# Nanobody design against a Spirochaetota ArsR-type protein

The target is an HTH arsR-type domain-containing protein from unclassified Spirochaetota.

Target sequence: MVQNKLAKVEEGAALLKALSHPVRLLILKTLMKEKCNVTNLEKISGLSQSGVSQHLRILRLSGIIEAQRDGKEICYKIINPMSVKVIEVLCSGSN

Starting nanobody, numbered sequentially along the chain: QVQLQESGGGLVQAGGSLRLSCAVSGSTSDIFAMDWYRQAPGKQRELVASLYTNGGTNYADSVKGRFTITRDNAKNTVYLQMNSLKPEDTAVYYCHARAWPDDGSFGTDHYWGQGTQVTVSS

The predicted pose of the binder on its target:
């Protein structure tokens, strides 16, 4: 029982660590409305393709997003529902 | 700006079905979620269902298995299929959109329809 509680806290900490970067937060916000490609994320983030790809790799290896080929493009999908809840909490204020 | 227009409400007997529609127009590119809310007389407005633009869904426990939220992208219309209706489902149902702000700030823009009455008789 203690080990299960510690494992859940460790999962939460790992999620927060993976999300702890402006570019990765921006990627998740974008993926909540669409599932597509690195070029759009380059424009939004101001990073090179390799810079965006590094952040996508972190999110993918952390189990937050999944890559899927859609024709000639690679598209990404959020697969961790808690990450969506974190974004919503961070963005709950009105402009 | 986003405009939302509900339709499909009405009077139905318990056990029956209705499908609500919400036509979505205006500047829709930043919408990340569409929601249905309801407000029964004397009660607070409550979330019924959510559909994220990426396909994810969420439902209130009181409607799970009976209600289904869907979207027709060609028509820019969101639906709430309501089956096995009960008198406690009687409420004004509101379409709601959540969008990321145009200026890139942290925050959420909220848009509401005018509501459509659903009345479920015994």
């Amino acid at each position: 029982m203690v080990q299960n509680k510690l494992a859940k806290v460790e999962e939460g900490a790992a999620l927060l660590k993976a999300l702890s970067h402006p570019v990765r937060l921006l990627i998740l916000k974008t993926l909540m409305k669409e599932k597509c490609n690195v070029t759009n994320l380059e424009k939004i983030s101001g990073l090179s393709q390799s810079g965006v790809s590094q952040h996508l790799r972190i999110l993918r290896l952390s189990g937050i997003i999944e890559a899927q080929r859609d024709g000639k493009e690679i598209c990404y999908k959020i697969i961790n529902p808690m990450s969506v809840k974190v974004i919503e909490v961070l963005c709950s204020g009105s402009n | 700006q986003v405009q939302l227009q509900e339709s499909g409400g009405g009077l139905v007997q318990a056990g029956g079905s209705l499908r609500l529609s919400c036509a979505v127009s205006g500047s829709t590119s930043d919408i990340f979620a569409m929601d249905w809310y309801r407000q029964a007389p004397g009660k607070q407005r409550e979330l019924v269902a959510s559909l994220y633009t990426n396909g994810g869904t969420n439902y209130a426990d009181s409607v799970k298995g009976r209600f289904t939220i869907t979207r027709d992208n060609a028509k820019n219309t969101v639906y709430l299929q309501m089956n096995s209706l009960k008198p406690e489902d009687t409420a004004v149902y509101y379409c709601h959109a959540r969008a990321w702000p145009d200026d890139g700030s942290f925050g959420t823009d909220h848009y509401w329809g005018q509501g459509t009455q659903v009345t479920v008789s015994s």

All structures and binding outcomes here are computer predictions, not measurements.

Round 1. N54→G in the binder's CDR2 is predicted to bind worse than the starting design, which remains the reference. N54 hydrogen-bonds to the backbones of target L31 and M32 and rests against M32, whereas the mutant has no reliable placement on the target. Glycine removes the side-chain amide and adds flexibility, either of which could loosen this loop's hold.

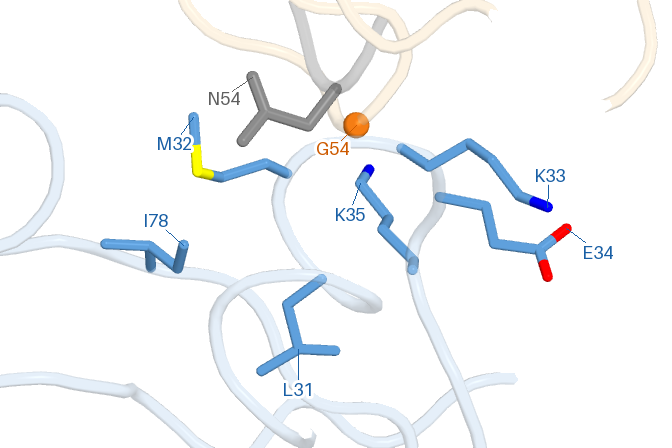
N54→G beside target L31, M32 and K33, with the old side chain in gray, the new residue in orange and target residues in blue. Dashes in these pictures mark polar contacts in a single prediction; a bond that most other predictions lack is treated as absent in the text.

Round 2. With D109→T in CDR3, predicted binding is worse, and the mutation is dropped. D109 only grazes N95, the target's last residue, yet the threonine variant cannot be positioned with confidence. So small a contact does not explain the loss.

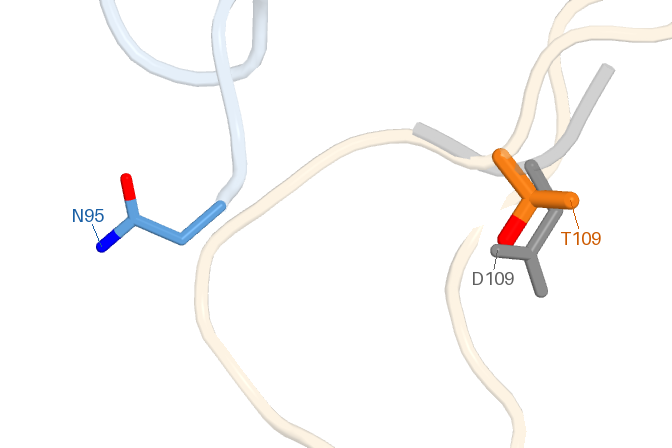
D109→T near target N95.

Round 3. The CDR3 pair F106→L and G107→R is predicted to bind far better and becomes the reference. F106 lay against target C91, while L106 reaches both L90 and C91, suggesting that a flexible aliphatic side chain suits this nonpolar helix end. Position 107 only brushes C91 before and after.

Elsewhere, binder D30 gains a salt bridge to target K35, F32 meets target E88, and T53 bonds to the backbone of target M32. Binder S29 loses its hydrogen bond to target K33, T53 its packing there, and N54 its bond to target L31. Neither mutation can be credited alone.

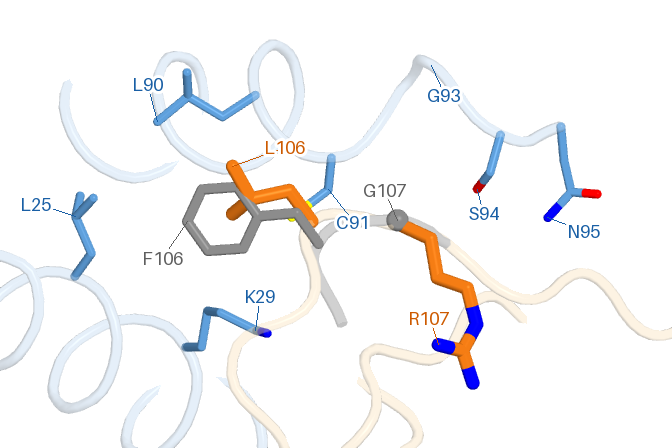
F106→L and G107→R with target L90, C91 and N95.

Round 4. Combining T53→S in CDR2 with P101→G in CDR3 makes predicted binding far worse, so neither is kept. In the reference, T53 bonds to the backbone of target M32 and leans on E34, while the P101 backbone bonds to target K29. The variant finds no dependable pose. Losing threonine's methyl group or proline's rigidity could be responsible.

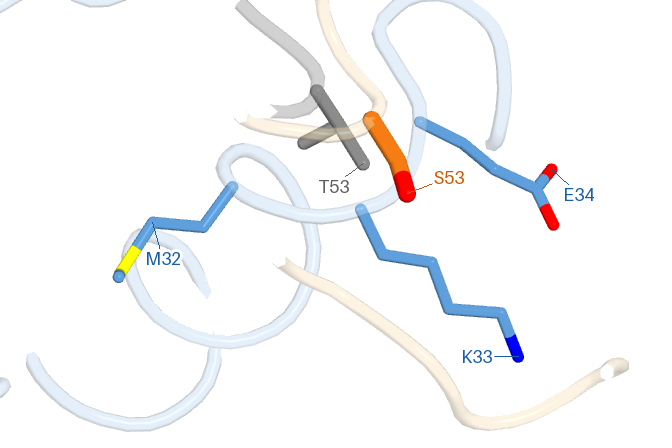
T53→S beside target M32, K33 and E34.

Round 5. A variant carrying T53→F and D109→M is predicted to bind worse, and the reference stands. F53 has no hydroxyl and merely skims target M32, giving up threonine's hydrogen bond and its contact with target E34. M109 settles against target N95, where aspartate had no steady partner. That gain apparently fails to offset the losses, which include the contacts of binder D30 with target K35 and binder F32 with target E88.

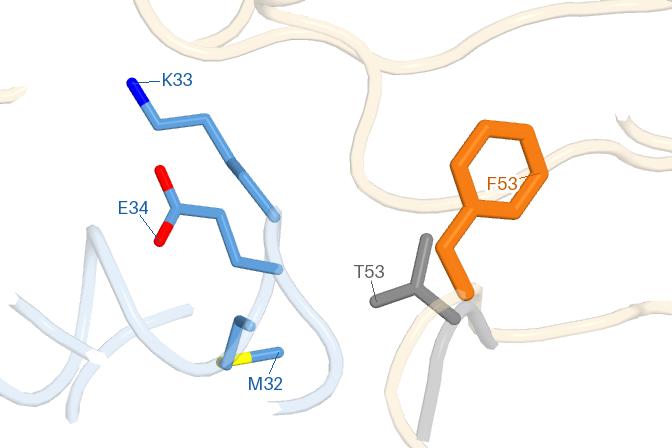
T53→F beside target M32, K33 and E34.

Round 6. T108→V in CDR3 is predicted to bind far worse and is discarded. T108 holds the backbone of target C91 with two hydrogen bonds, one from its main chain and one from its side chain. Valine has nearly the same shape but no hydroxyl, and it yields no convincing complex. The hydroxyl probably helps anchor the loop at the helix end, where backbone carbonyls tend to be exposed.

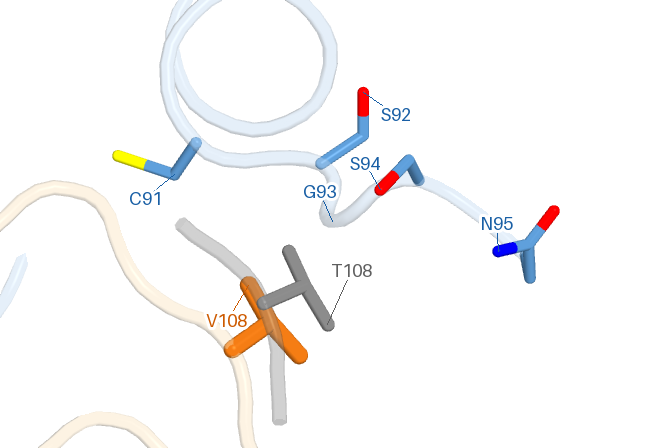
T108→V with target residues C91 through N95.

Round 7. For L106→I, the prediction is far worse binding, so leucine stays. L106 sits against target L90 and C91, but the isoleucine variant has no trustworthy pose. Since the two residues match in size and are similarly hydrophobic, shape is the likely cause: isoleucine branches closer to the backbone and may strain the loop.

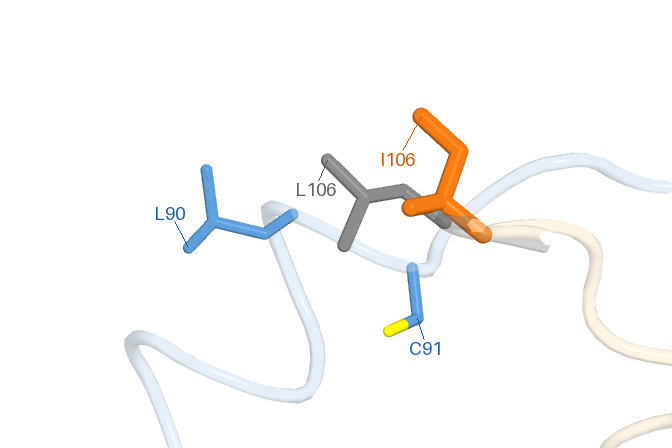
L106→I beside target L90 and C91.

Round 8. R107→F is predicted to bind far worse, and arginine is retained. R107 has only a glancing contact with target C91, and the mutant's placement is uncertain, so the contacts leave the result unexplained. A large nonpolar ring may be a poor fit for this part of the loop.

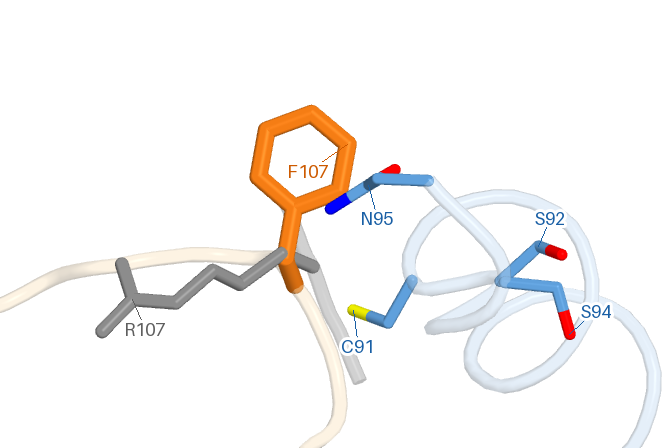
R107→F near target C91, S92, S94 and N95.

Round 9. With D102→Y in CDR3, the nanobody is predicted to bind far worse, leaving the reference unchanged. D102 forms salt bridges with target K33 and K35, while the tyrosine variant cannot be placed reliably. The mutation removes a charge and adds a bulky ring at once, and the ring may be hard to accommodate beside these lysines.

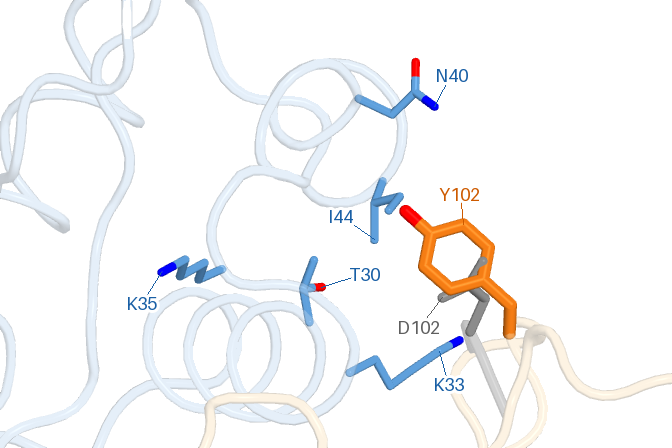
D102→Y among target K33, K35, N40 and I44.

Round 10. W100→F in CDR3 is predicted to bind better and is carried forward. W100 lies against target K29, M32, I87, E88 and C91, spanning two helices. F100 trades the E88 contact for packing on target K33 and keeps the rest, including its backbone hydrogen bond to K33. The smaller ring may fit this largely nonpolar patch more comfortably. The gain comes even though binder Y52, T53 and N54 each lose a contact with target M32.

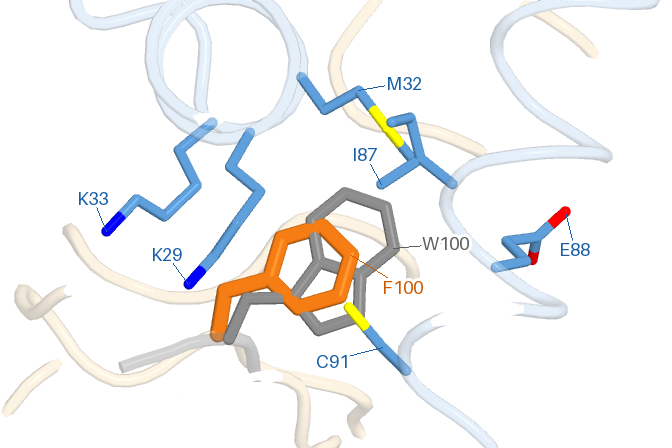
W100→F among target K29, M32, K33, I87 and C91.

Round 11. Y52→H in CDR2 leaves predicted binding about the same, and the reference keeps tyrosine. Both rings touch and hydrogen-bond to target E88. Histidine loses the contact with target V84, while binder D102 gains a bond to target N40. A polar ring facing E88 seems to matter more than the reach to V84.

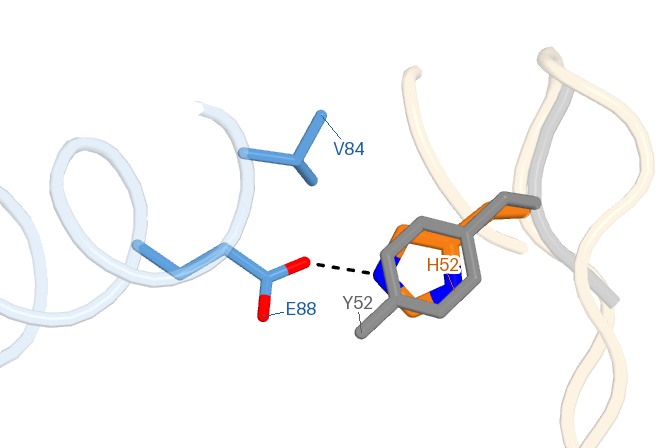
Y52→H beside target V84 and E88.

Round 12. The P101→Y mutant is predicted to bind far worse and is set aside. P101 now only grazes target K29 and K33, yet tyrosine leaves the complex without a well-defined pose. Direct contacts hardly account for this. Proline may instead shape the loop between binder F100 and D102, which would also fit round 4.

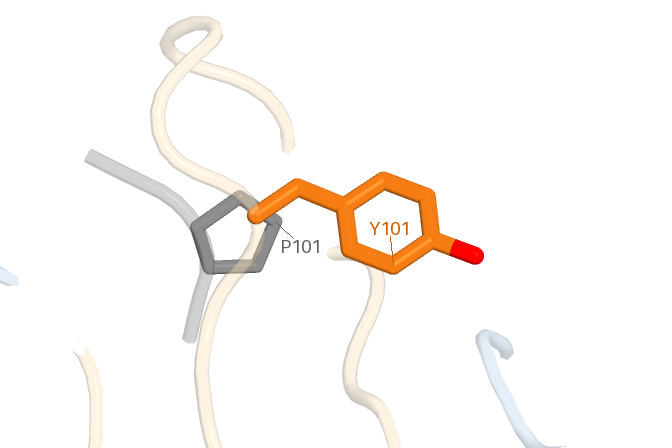
P101→Y, with no target residue close enough to be drawn.

Round 13. Together, S29→D in CDR1 and D103→R in CDR3 are predicted to bind worse, and neither is adopted. Binder D29 makes a backbone hydrogen bond to target K33, which serine only brushed. R103 keeps the backbone bond to target K29 and adds packing on L26 and I44.

Binder N54 and D102 also gain contacts, but target K33 loses its salt bridge with binder D30 and its bond with F100, and binder F32 leaves target E88. These losses may outweigh the additions, though the two mutations cannot be separated.

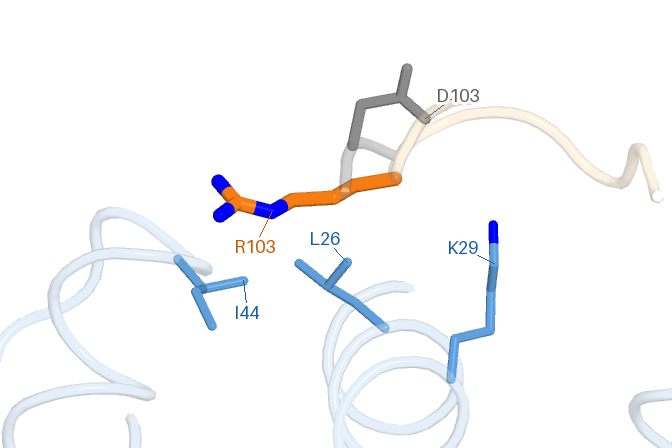
D103→R with target L26, K29 and I44.

Round 14. Pairing D102→L with S105→G in CDR3 gives far worse predicted binding, so the reference holds. D102 bridges to target K33 and K35, and the S105 backbone bonds to target K29. No reliable arrangement emerges for the variant. A nonpolar leucine among lysines, a loop loosened by glycine, or both could be the cause.

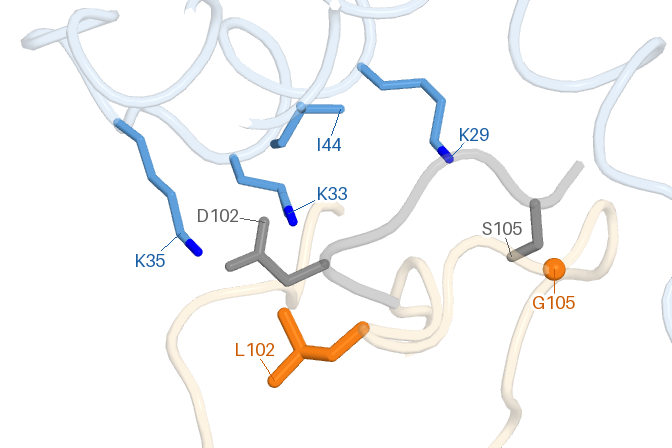
D102→L and S105→G, laid onto the earlier design's pose, near target K29, K33, K35 and I44.

Round 15. G104→W in CDR3 is predicted to bind better and joins the reference. Glycine scarcely reached target K29. Tryptophan spreads over target P22, V23, L26 and S45 and hydrogen-bonds to the backbone of I44, while binder D102 gains a bond to target N40. The indole probably helps by covering a mostly hydrophobic patch while offering its NH to a backbone carbonyl.

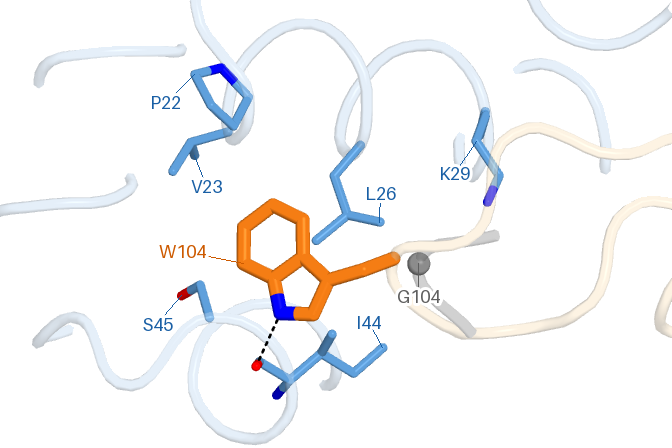
G104→W among target P22, V23, L26, I44 and S45.

Round 16. D102→Y, now alongside F100 and W104, is predicted to bind worse and is not kept. D102 has a salt bridge to target K33, a hydrogen bond to N40 and packing on I44. Tyrosine lies against all three but makes neither polar interaction, suggesting that bulk is a poor substitute for a compact polar group here.

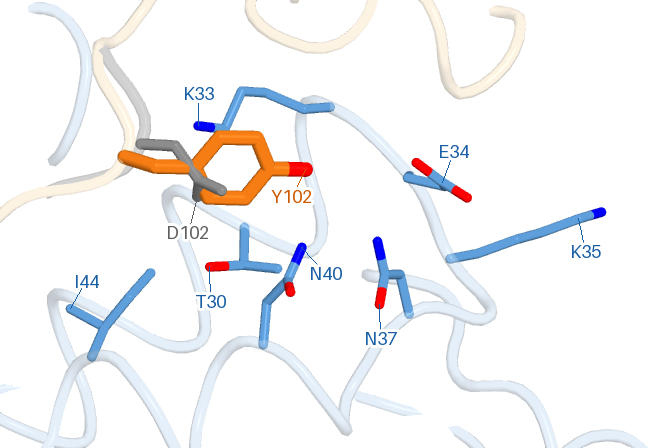
D102→Y with target K33, N40 and I44.

Round 17. With D102→N, predicted binding is essentially unchanged, and aspartate stays. Asparagine touches target K33, N40 and I44 only lightly, without the salt bridge or the hydrogen bond. The charge therefore appears dispensable in this reference. Small size and polarity better explain why asparagine is tolerated while the tyrosine and leucine variants fall behind.

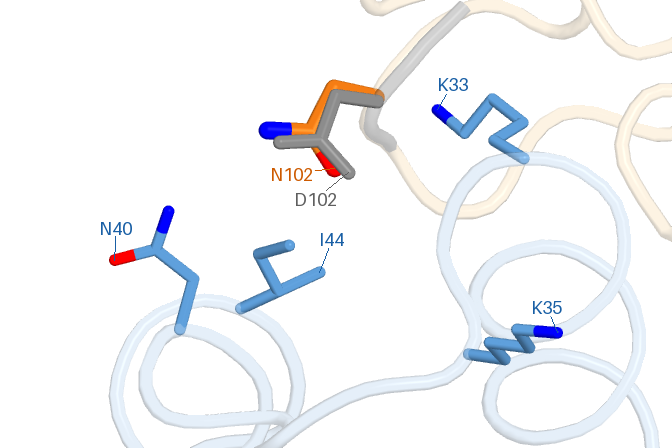
D102→N near target K33, K35, N40 and I44.

Round 18. L106→F with T108→D is predicted to bind far worse, and both are rejected. In the reference, L106 rests on target C91 and T108 bonds to its backbone, whereas the variant has no credible pose. Charged aspartate cannot donate a hydrogen bond as threonine's hydroxyl does, which echoes round 6, but the return to phenylalanine may also contribute.

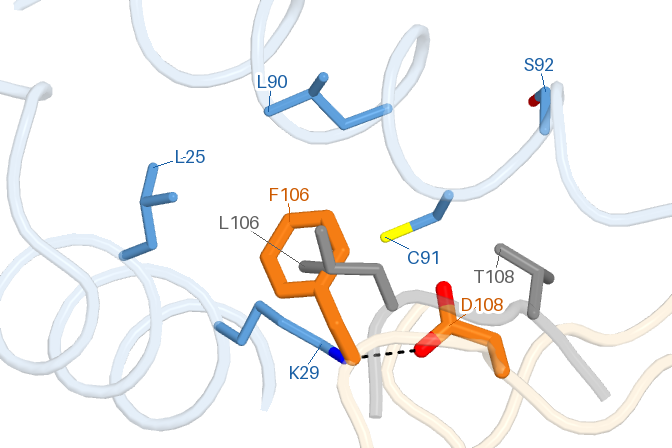
L106→F and T108→D with target L90, C91 and S92.

The best design overall is the reference from round 15, which carries W100→F, G104→W, F106→L and G107→R. It is predicted to bind far better than the starting nanobody, and its interface is modelled with confidence.

Final sequence: QVQLQESGGGLVQAGGSLRLSCAVSGSTSDIFAMDWYRQAPGKQRELVASLYTNGGTNYADSVKGRFTITRDNAKNTVYLQMNSLKPEDTAVYYCHARAFPDDWSLRTDHYWGQGTQVTVSS

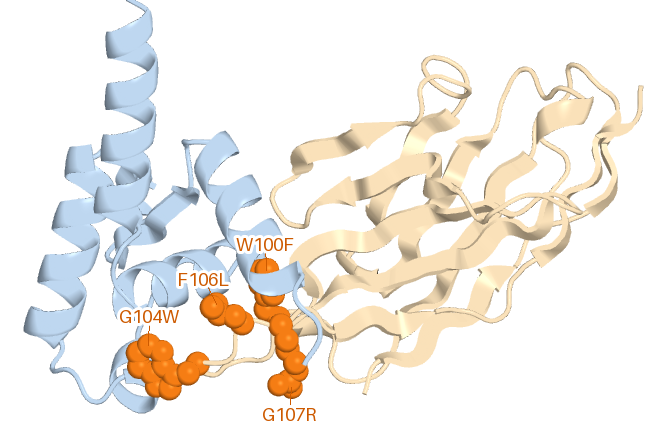
The whole final complex, with the target in pale blue, the binder in pale orange and side chains that differ from the start as orange spheres.

Against this target, the predictions favor a CDR3 that covers three largely nonpolar patches. Phenylalanine suits position 100, against target M32, I87 and C91. Tryptophan suits 104, over target P22, V23 and L26. Leucine suits 106, beside target C91, although its gain came jointly with R107.

Around these, the predictions favor threonine at 108 to bond with the target's C91 backbone, proline at 101, and a small polar residue, D or N, at 102. Target E88 takes a hydrogen-bonding ring, Y or H, at binder position 52. Binder D30 and R98 form salt bridges with target K33 and E88 respectively, though neither is tested by mutation.

The predictions disfavor isoleucine at 106, aromatic rings at 101, 102 or 107, and loss of the hydroxyl at 108. They also argue for keeping N54 and D109 and for caution with new glycines in the loops, since every variant that adds one is predicted to bind worse.